# Substitutions in a nanobody designed against BioD

The target is the ATP-dependent dethiobiotin synthetase BioD from Chitinophaga.

Target sequence: MNNIFITGIGTGVGKTIASACVAEALGANYWKPVQAGLQDVTDSQTLRALLSDNTRVKEELYRLRMPASPHLAAAREGITLQEDRIVQRAQELQQPDVPLVIEGAGGLMVPLNKKVFTIDLIKALGARTIIVAQNYLGSINHCLLTAMALRQAEIPVIGWIFSGDHHSNEDDIVGWSQYPRIARIPRVRKVTREFVSMQAELLQPALLQYLSGDGH

Starting nanobody, numbered sequentially rather than by an antibody scheme: QLQLVESGGGLVQPGGSLRLSCAASGFTFSENTMAWVRQPHGKGLEYIATIVRTEGDTWYSDSVKGRFTISRDNAKNTLYLQMNSLKPEDTAMYYCARLRRGAGLKNSLYKGQGTQVTVSS

Here is the predicted structure of the unmutated complex.
Amino acid sequence: MNNIFITGIGTGVGKTIASACVAEALGANYWKPVQAGLQDVTDSQTLRALLSDNTRVKEELYRLRMPASPHLAAAREGITLQEDRIVQRAQELQQPDVPLVIEGAGGLMVPLNKKVFTIDLIKALGARTIIVAQNYLGSINHCLLTAMALRQAEIPVIGWIFSGDHHSNEDDIVGWSQYPRIARIPRVRKVTREFVSMQAELLQPALLQYLSGDGH
Amino acid sequence: QLQLVESGGGLVQPGGSLRLSCAASGFTFSENTMAWVRQPHGKGLEYIATIVRTEGDTWYSDSVKGRFTISRDNAKNTLYLQMNSLKPEDTAMYYCARLRRGAGLKNSLYKGQGTQVTVSS
Repeated sequence: MNNIFITGIGTGVGKTIASACVAEALGANYWKPVQAGLQDVTDSQTLRALLSDNTRVKEELYRLRMPASPHLAAAREGITLQEDRIVQRAQELQQPDVPLVIEGAGGLMVPLNKKVFTIDLIKALGARTIIVAQNYLGSINHCLLTAMALRQAEIPVIGWIFSGDHHSNEDDIVGWSQYPRIARIPRVRKVTREFVSMQAELLQPALLQYLSGDGH
Repeated sequence: QLQLVESGGGLVQPGGSLRLSCAASGFTFSENTMAWVRQPHGKGLEYIATIVRTEGDTWYSDSVKGRFTISRDNAKNTLYLQMNSLKPEDTAMYYCARLRRGAGLKNSLYKGQGTQVTVSS
């Protein structure tokens, strides 16, 4: 399995655009297994608009109406999110020589149900992880806590994608975490296919290097 | 026909310098991201430097950052690698490469025949 999990230091840090750029760079399939919130454009709809080949966007396994933590949104509909079903679906989505980019909801400690957190799912998927970070007051703490959790869980990390305007803290986060920088994706007024194509080109070299560094 | 032809390799002492060149043909050079990759004997490929078609933005692996400089001359369809402060661990076959977006992991790279760089006393 060649699963790449896109996680973030928190909610709303740019995981969806980062996922688009990574998937475009690699020619990967994209999958958001759990979508919470259906009133506005979903992350999968955004990906279909941004990827050069929208057939790479795979259907969500769980589509939940409430824009809340996945476990709460599911509970409101009488559903318990099942880790083993998500893992099984990821296996069904495998294609030879085509990575699967899996976008998570929120950060690592977002619960899927009372027993399973996002970090547990990442490990069960056997995924390598990209961490998306945004700069805000307290974000260094969130970056380092995220890095510590992944290291303690022995989950492989490809590196960081920094979203939006970052001041001088990127080098410190890279240095303290010991995970490399893949890219900085600037904030723009409108995210277009052309923007995603250009960012994919910029991040591809680092991404390919760090993917090969795990000995596979 | 697409061709990447490397030159400028050779034997050099530790601490020395070399400049590699790559003549490109058969594609629109200025519209493509170009890279140098290397392969030490009996080991896998290592991406060491890239230069993007837009504005010439660059990336370097940690192993060469600060010592190597990638550049391009779009008018001459030529890619360069200036290698300074060479170390014995820089000994490898050096390849000029074109990167392809969206080709999957296996097909992302088109490389030339390579030029040998040997760093030894």

All structures and binding effects described here are computed predictions, not experimental measurements.

## Step 1: L99->Y

The binder's L99, in CDR3, rests against P205 on a target helix. Modelled with the target, the L99->Y variant appears to bind more weakly than the starting design. It has no reliable pose; perhaps tyrosine is too bulky here.

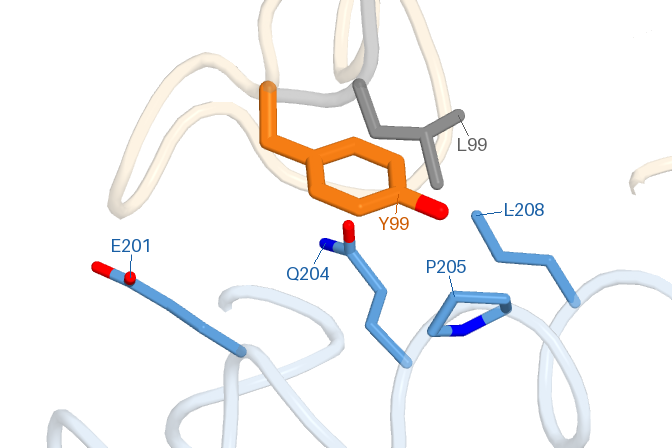
L99->Y, with the old side chain gray, the new one orange, and target residues E201, Q204, P205 and L208 blue. Only one of the repeated predictions is pictured each time, with dashes for its possible hydrogen bonds; the description keeps to bonds found in a majority of the models.

## Step 2: V52->F

In CDR2, the binder's V52 touches target E201 and L202. Introducing V52->F raises the predicted affinity, and the substitution is carried forward.

The ring keeps those contacts and also reaches target P205, probably covering the helix's nonpolar surface better. Elsewhere, binder G102 trades its backbone hydrogen bond with target A25 for bonds to E24 and R56, and binder L105 gains one with target D97. Binder L99 loosens against target P205, and binder R101 loses its salt bridge to target E201.

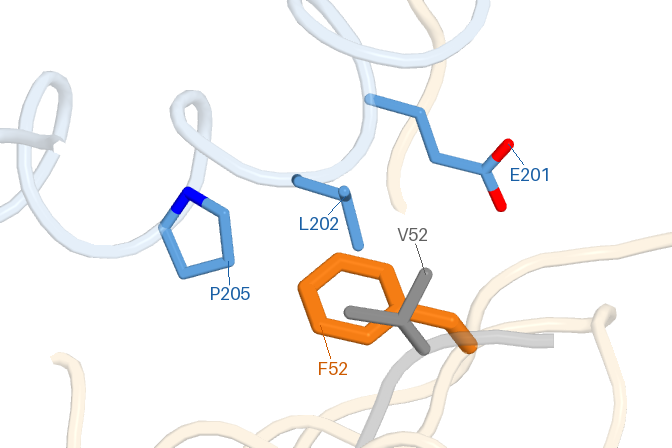
V52->F beside target E201, L202 and P205.

## Step 3: W59->P

The binder's W59, also in CDR2, lies across target P205, A206 and Q209. The W59->P variant is predicted to bind far more weakly than the best design so far. Its placement is uncertain, but proline cannot supply the indole's broad surface and may also distort the backbone.

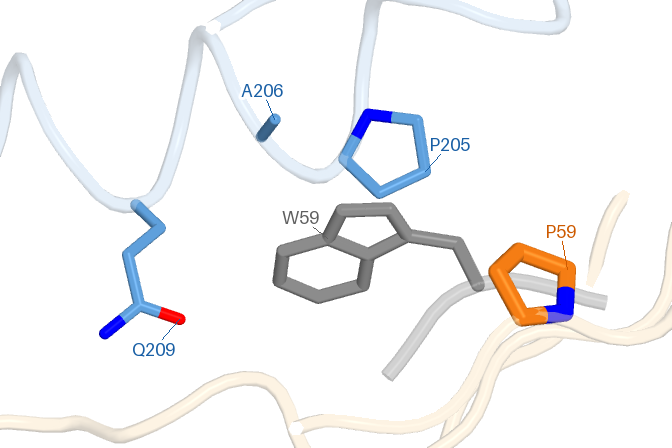
W59->P beside target P205, A206 and Q209.

## Step 4: F52->H

The binder's F52 covers target E201, L202 and P205. In the modelled complex, the F52->H variant seems a weaker binder than the best design so far. No dependable pose emerges; the smaller, more polar ring presumably suits this largely hydrocarbon patch less well.

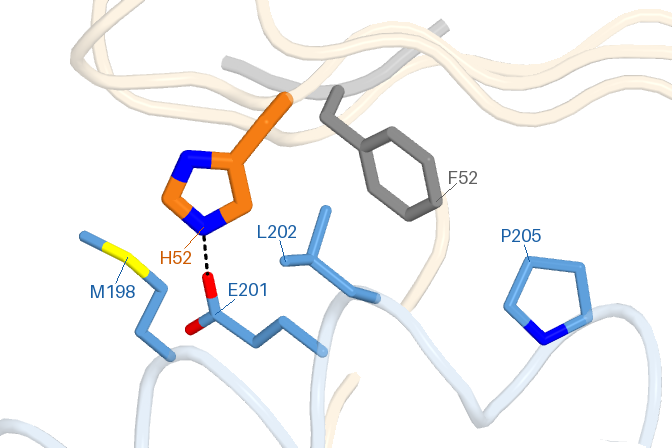
F52->H with target M198, E201, L202 and P205.

## Step 5: F52->Y/R53->Y

Next to binder F52 and its patch on the helix, binder R53 leans on target E201 and forms a salt bridge with it. Introducing F52->Y/R53->Y sharply lowers the predicted affinity and leaves the pose unresolved. Burying a hydroxyl at 52 or losing the charge at 53 could each be responsible.

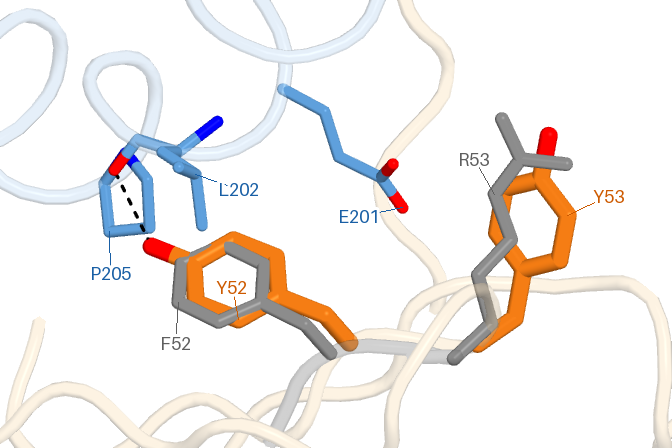
F52->Y/R53->Y near target E201, L202 and P205.

## Step 6: D57->S/L109->N

The binder's D57, in CDR2, grazes target L202, while its framework residue L109 makes no lasting contact. The D57->S/L109->N variant is computed to be a weaker binder than the best design so far.

Neither new residue holds onto the target. Binder R101 shifts from target A200 and E201 to E24, binder G102 loses its hydrogen bond to E24, and binder L105 picks up target L211. The effect may be indirect, and cannot be assigned to either substitution.

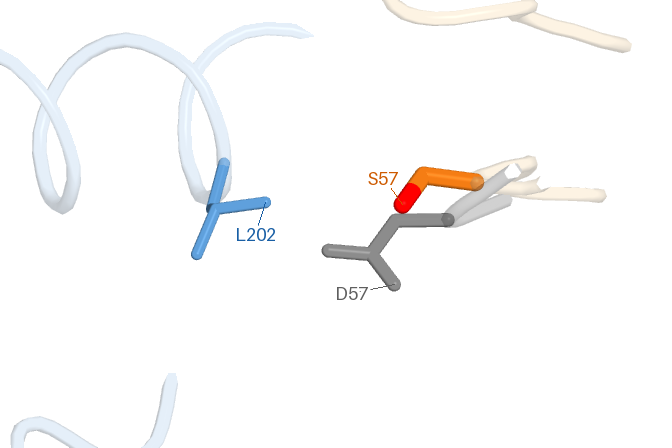
D57->S beside target L202.

## Step 7: T50->M/F52->I

The binder's T50, in CDR2, sits against target P205, which binder F52 also covers. Modelled with the target, the T50->M/F52->I variant looks much weaker than the best design so far. Its contacts cannot be read reliably, but methionine may crowd the proline while isoleucine lacks the ring's reach.

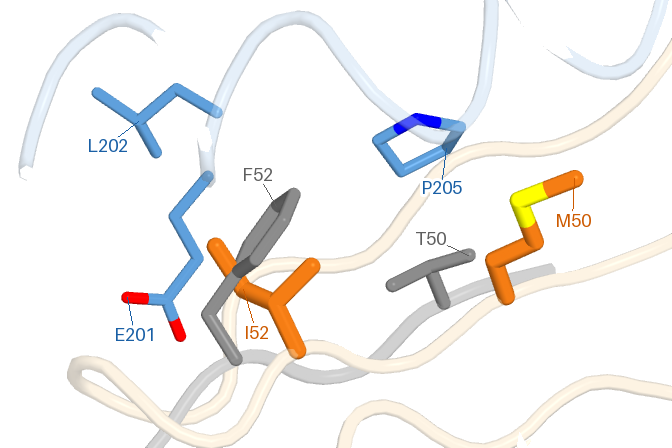
T50->M/F52->I with target E201, L202 and P205.

## Step 8: R53->K

The binder's R53 pairs with the carboxylate of target E201. Introducing R53->K leaves the predicted affinity about the same, and arginine stays. Lysine only brushes that glutamate, so either a nearby positive charge suffices or the salt bridge contributes little.

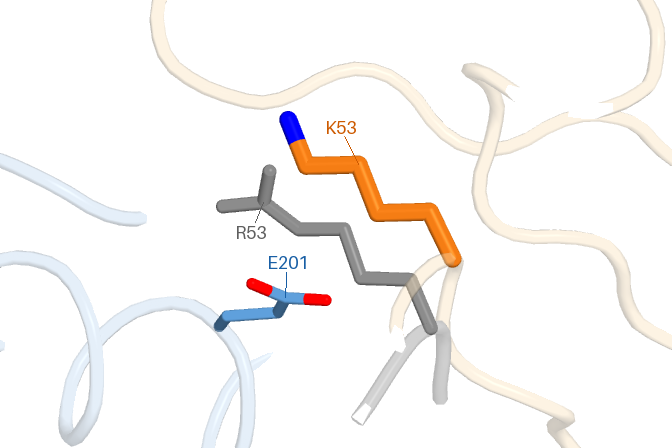
R53->K beside target E201.

## Step 9: D57->E/L109->N

Binder D57 skims target L202, and binder L109 has no regular partner on the target. The D57->E/L109->N variant is predicted to be far weaker than the best design so far, with no settled pose. It differs from the step 6 variant only at 57, suggesting that a long acidic side chain is less welcome there than serine.

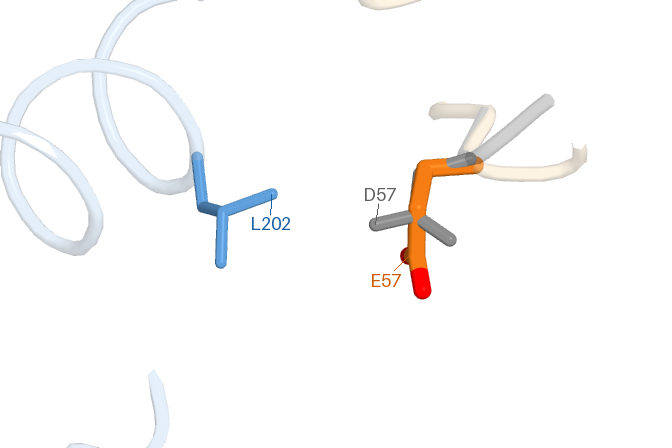
D57->E beside target L202.

## Step 10: R53->N/W59->T

Binder R53 bridges to target E201, and binder W59 covers target P205, A206 and Q209. In the model, the R53->N/W59->T variant appears far weaker than the best design so far. It cannot be placed with confidence. Losing the indole is a plausible cause, in line with step 3, though the charge at 53 disappears too.

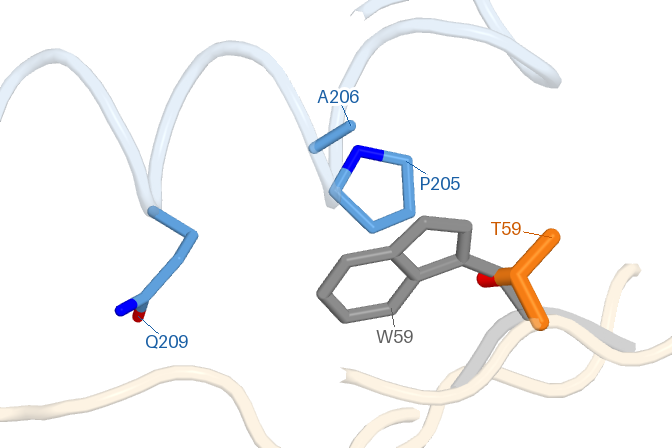
W59->T, laid onto the earlier design's pose, with target P205, A206 and Q209.

## Step 11: T50->L

The binder's small T50 abuts target P205. Introducing T50->L greatly lowers the expected affinity. There is no trustworthy pose to inspect, but the space against the proline is probably too tight for a larger residue, which would also fit the methionine in step 7.

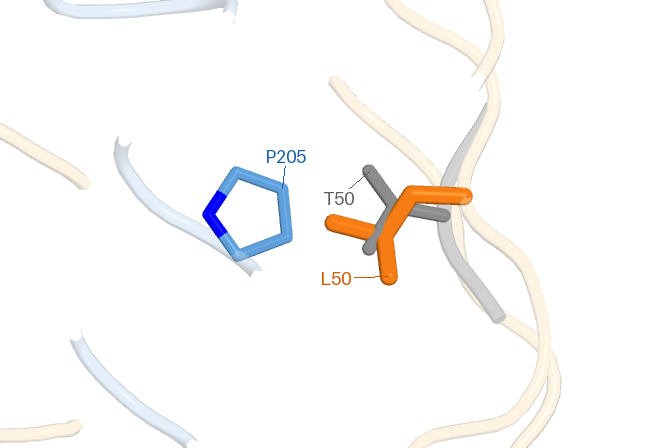
T50->L beside target P205.

## Step 12: D57->T

Binder D57 makes only glancing contact with target L202. The D57->T variant is predicted to bind about as well as the best design so far, and is not kept. Threonine touches the leucine just as lightly. Binder R101 gains packing and G102 a backbone hydrogen bond with target A25, without evident benefit. Simply removing the negative charge seems insufficient.

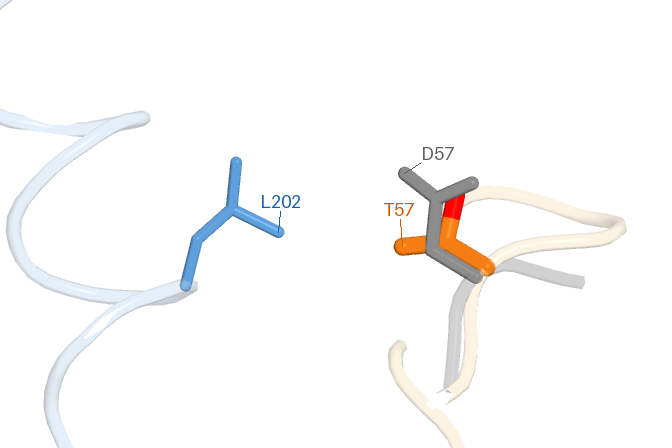
D57->T beside target L202.

## Step 13: F52->Y/L99->S

Binder F52 lies on target E201, L202 and P205, while binder L99 now just skirts target Q204, P205 and L208. The modelled F52->Y/L99->S variant seems far weaker than the best design so far, and its pose is undetermined. Tyrosine at 52 is shared with step 5, which casts suspicion on its hydroxyl, although neither step isolates it.

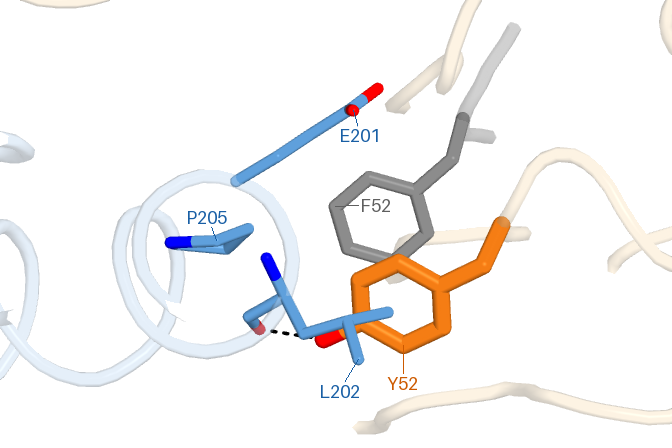
F52->Y with target E201, L202 and P205.

## Step 14: D57->R

The binder's short D57 scarcely reaches target L202. Introducing D57->R raises the computed affinity, so R57 joins F52 in the best design so far. Arginine packs against the leucine, probably through its long aliphatic stem. Its positive charge may also suit a helix bearing target E201, though no new salt bridge appears.

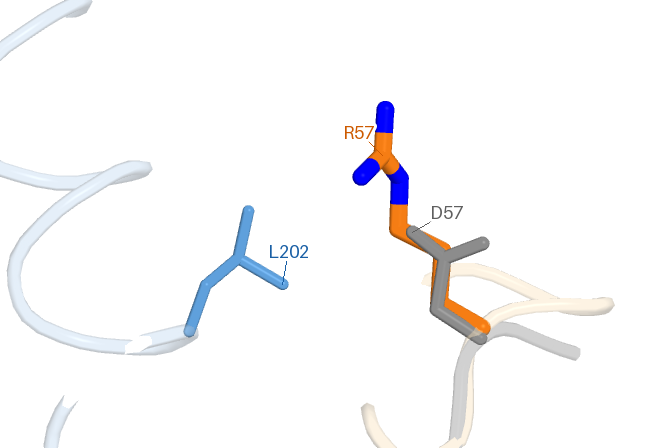
D57->R beside target L202.

## Step 15: F52->L

Binder F52 spans target E201, L202 and P205. The F52->L variant is predicted to be a weaker binder than the best design so far. Leucine retains target E201 and L202 but misses P205, just as valine does. Hydrophobicity alone is apparently not enough; reaching the proline seems to matter.

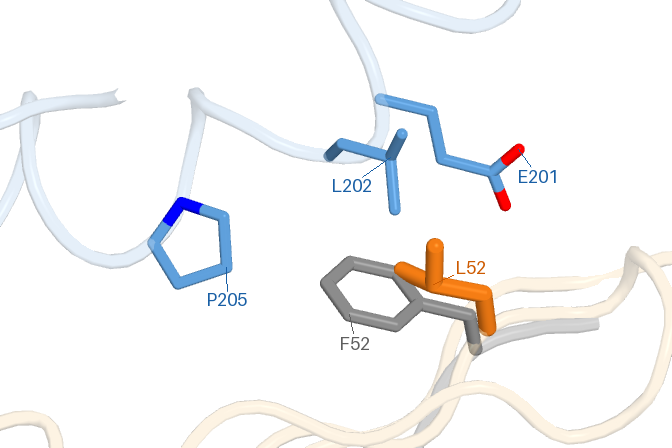
F52->L with target E201, L202 and P205.

## Step 16: L109->N

The binder's L109 has no persistent contact with the target. Modelled in the complex, the L109->N variant appears weaker than the best design so far.

Asparagine grazes target L208 and binder W59 gains contact with target Q209, but binder L105 loses its backbone hydrogen bond to target D97, and binder S108 leaves target L208. The leucine may help position the preceding stretch, so its loss could also contribute in steps 6 and 9.

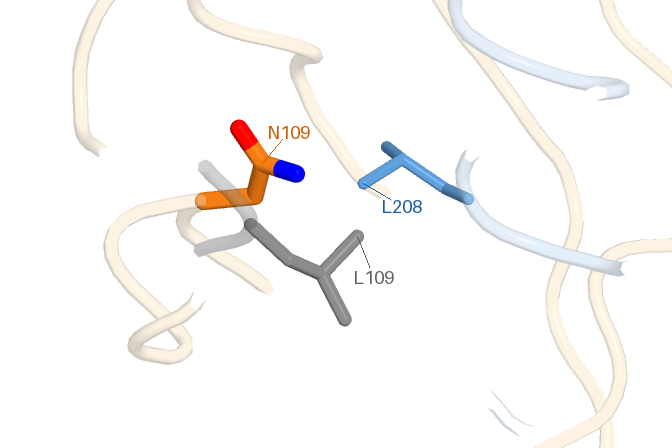
L109->N beside target L208.

## Step 17: F29->I/R57->E

Binder F29, in CDR1, makes no stable target contact, while binder R57 rests on target L202. Introducing F29->I/R57->E lowers the predicted affinity. Glutamate still packs against the leucine and I29 remains unengaged, so the contacts do not explain the loss. Charge reversal would fit step 9, but altered packing within CDR1 is also possible.

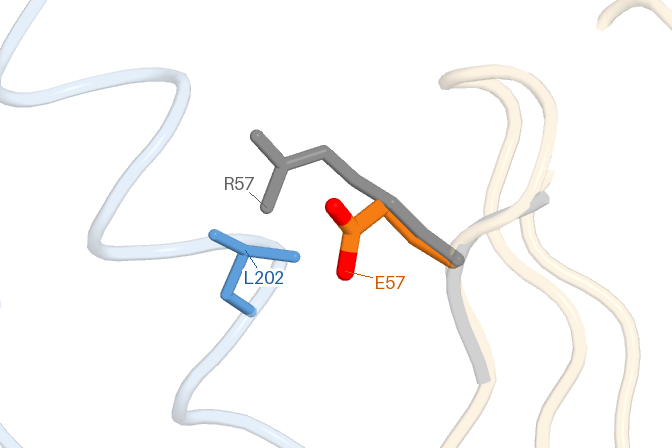
R57->E beside target L202.

## Step 18: T33->V/R101->I

The binder's T33, in CDR1, hydrogen-bonds to target E201. Binder R101 forms a salt bridge with target E24, hydrogen-bonds to S197, and touches A200 and E201. The T33->V/R101->I variant is predicted to be a far stronger binder than the best design so far, and both substitutions are kept.

Binder V33 now packs against target E201, and binder I101 nestles between target helices, with E24 and A25 on one side and S197, A200, E201 and Q204 on the other. Binder S108 loses contact with target L208. Snug nonpolar packing plausibly outweighs polar bonds that must compete with water, but neither substitution can be credited alone.

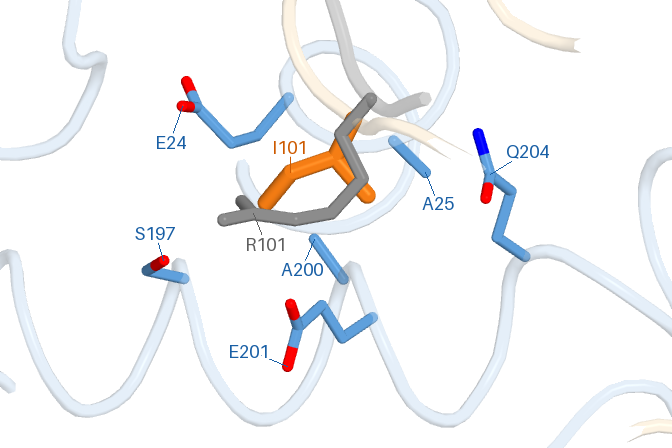
R101->I among target E24, A25, S197, A200, E201 and Q204.

## The best design and what the target favors

The overall best design carries T33->V/V52->F/D57->R/R101->I. It is predicted to bind far more strongly than the starting nanobody, with a confidently modelled interface.

Final sequence: QLQLVESGGGLVQPGGSLRLSCAASGFTFSENVMAWVRQPHGKGLEYIATIFRTEGRTWYSDSVKGRFTISRDNAKNTLYLQMNSLKPEDTAMYYCARLRIGAGLKNSLYKGQGTQVTVSS

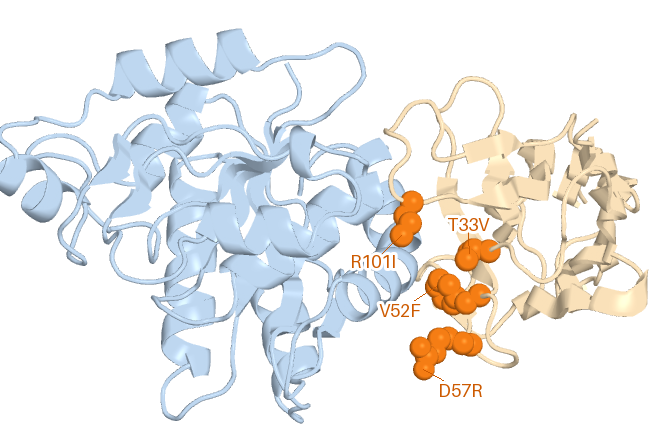
The final complex, with the target pale blue, the binder pale orange, and side chains that differ from the start as orange spheres.

The predictions favor close packing along the target helix from S197 to Q209, especially around P205. There the binder does best with a small threonine at 50, phenylalanine at 52 and a broad tryptophan at 59. Arginine is favored at binder 57, against target L202, while arginine or lysine serves at binder 53, near target E201. Branched nonpolar residues at binder 33 and 101 are favored as a pair.

The modelled interface also includes binder Y47 against target L208 and Q209, backbone hydrogen bonds from binder R100, G102 and G104 to target Q204, E24 and L26 respectively, and binder L105 and K106 against the target loop bearing D97 and P99.

In the binder, the predictions argue against larger residues at 50, smaller or more polar ones at 52, removing the indole at 59, tyrosine at 99 and probably glutamate at 57. They also favor leucine over asparagine at 109, even though that leucine makes no lasting contact with the target.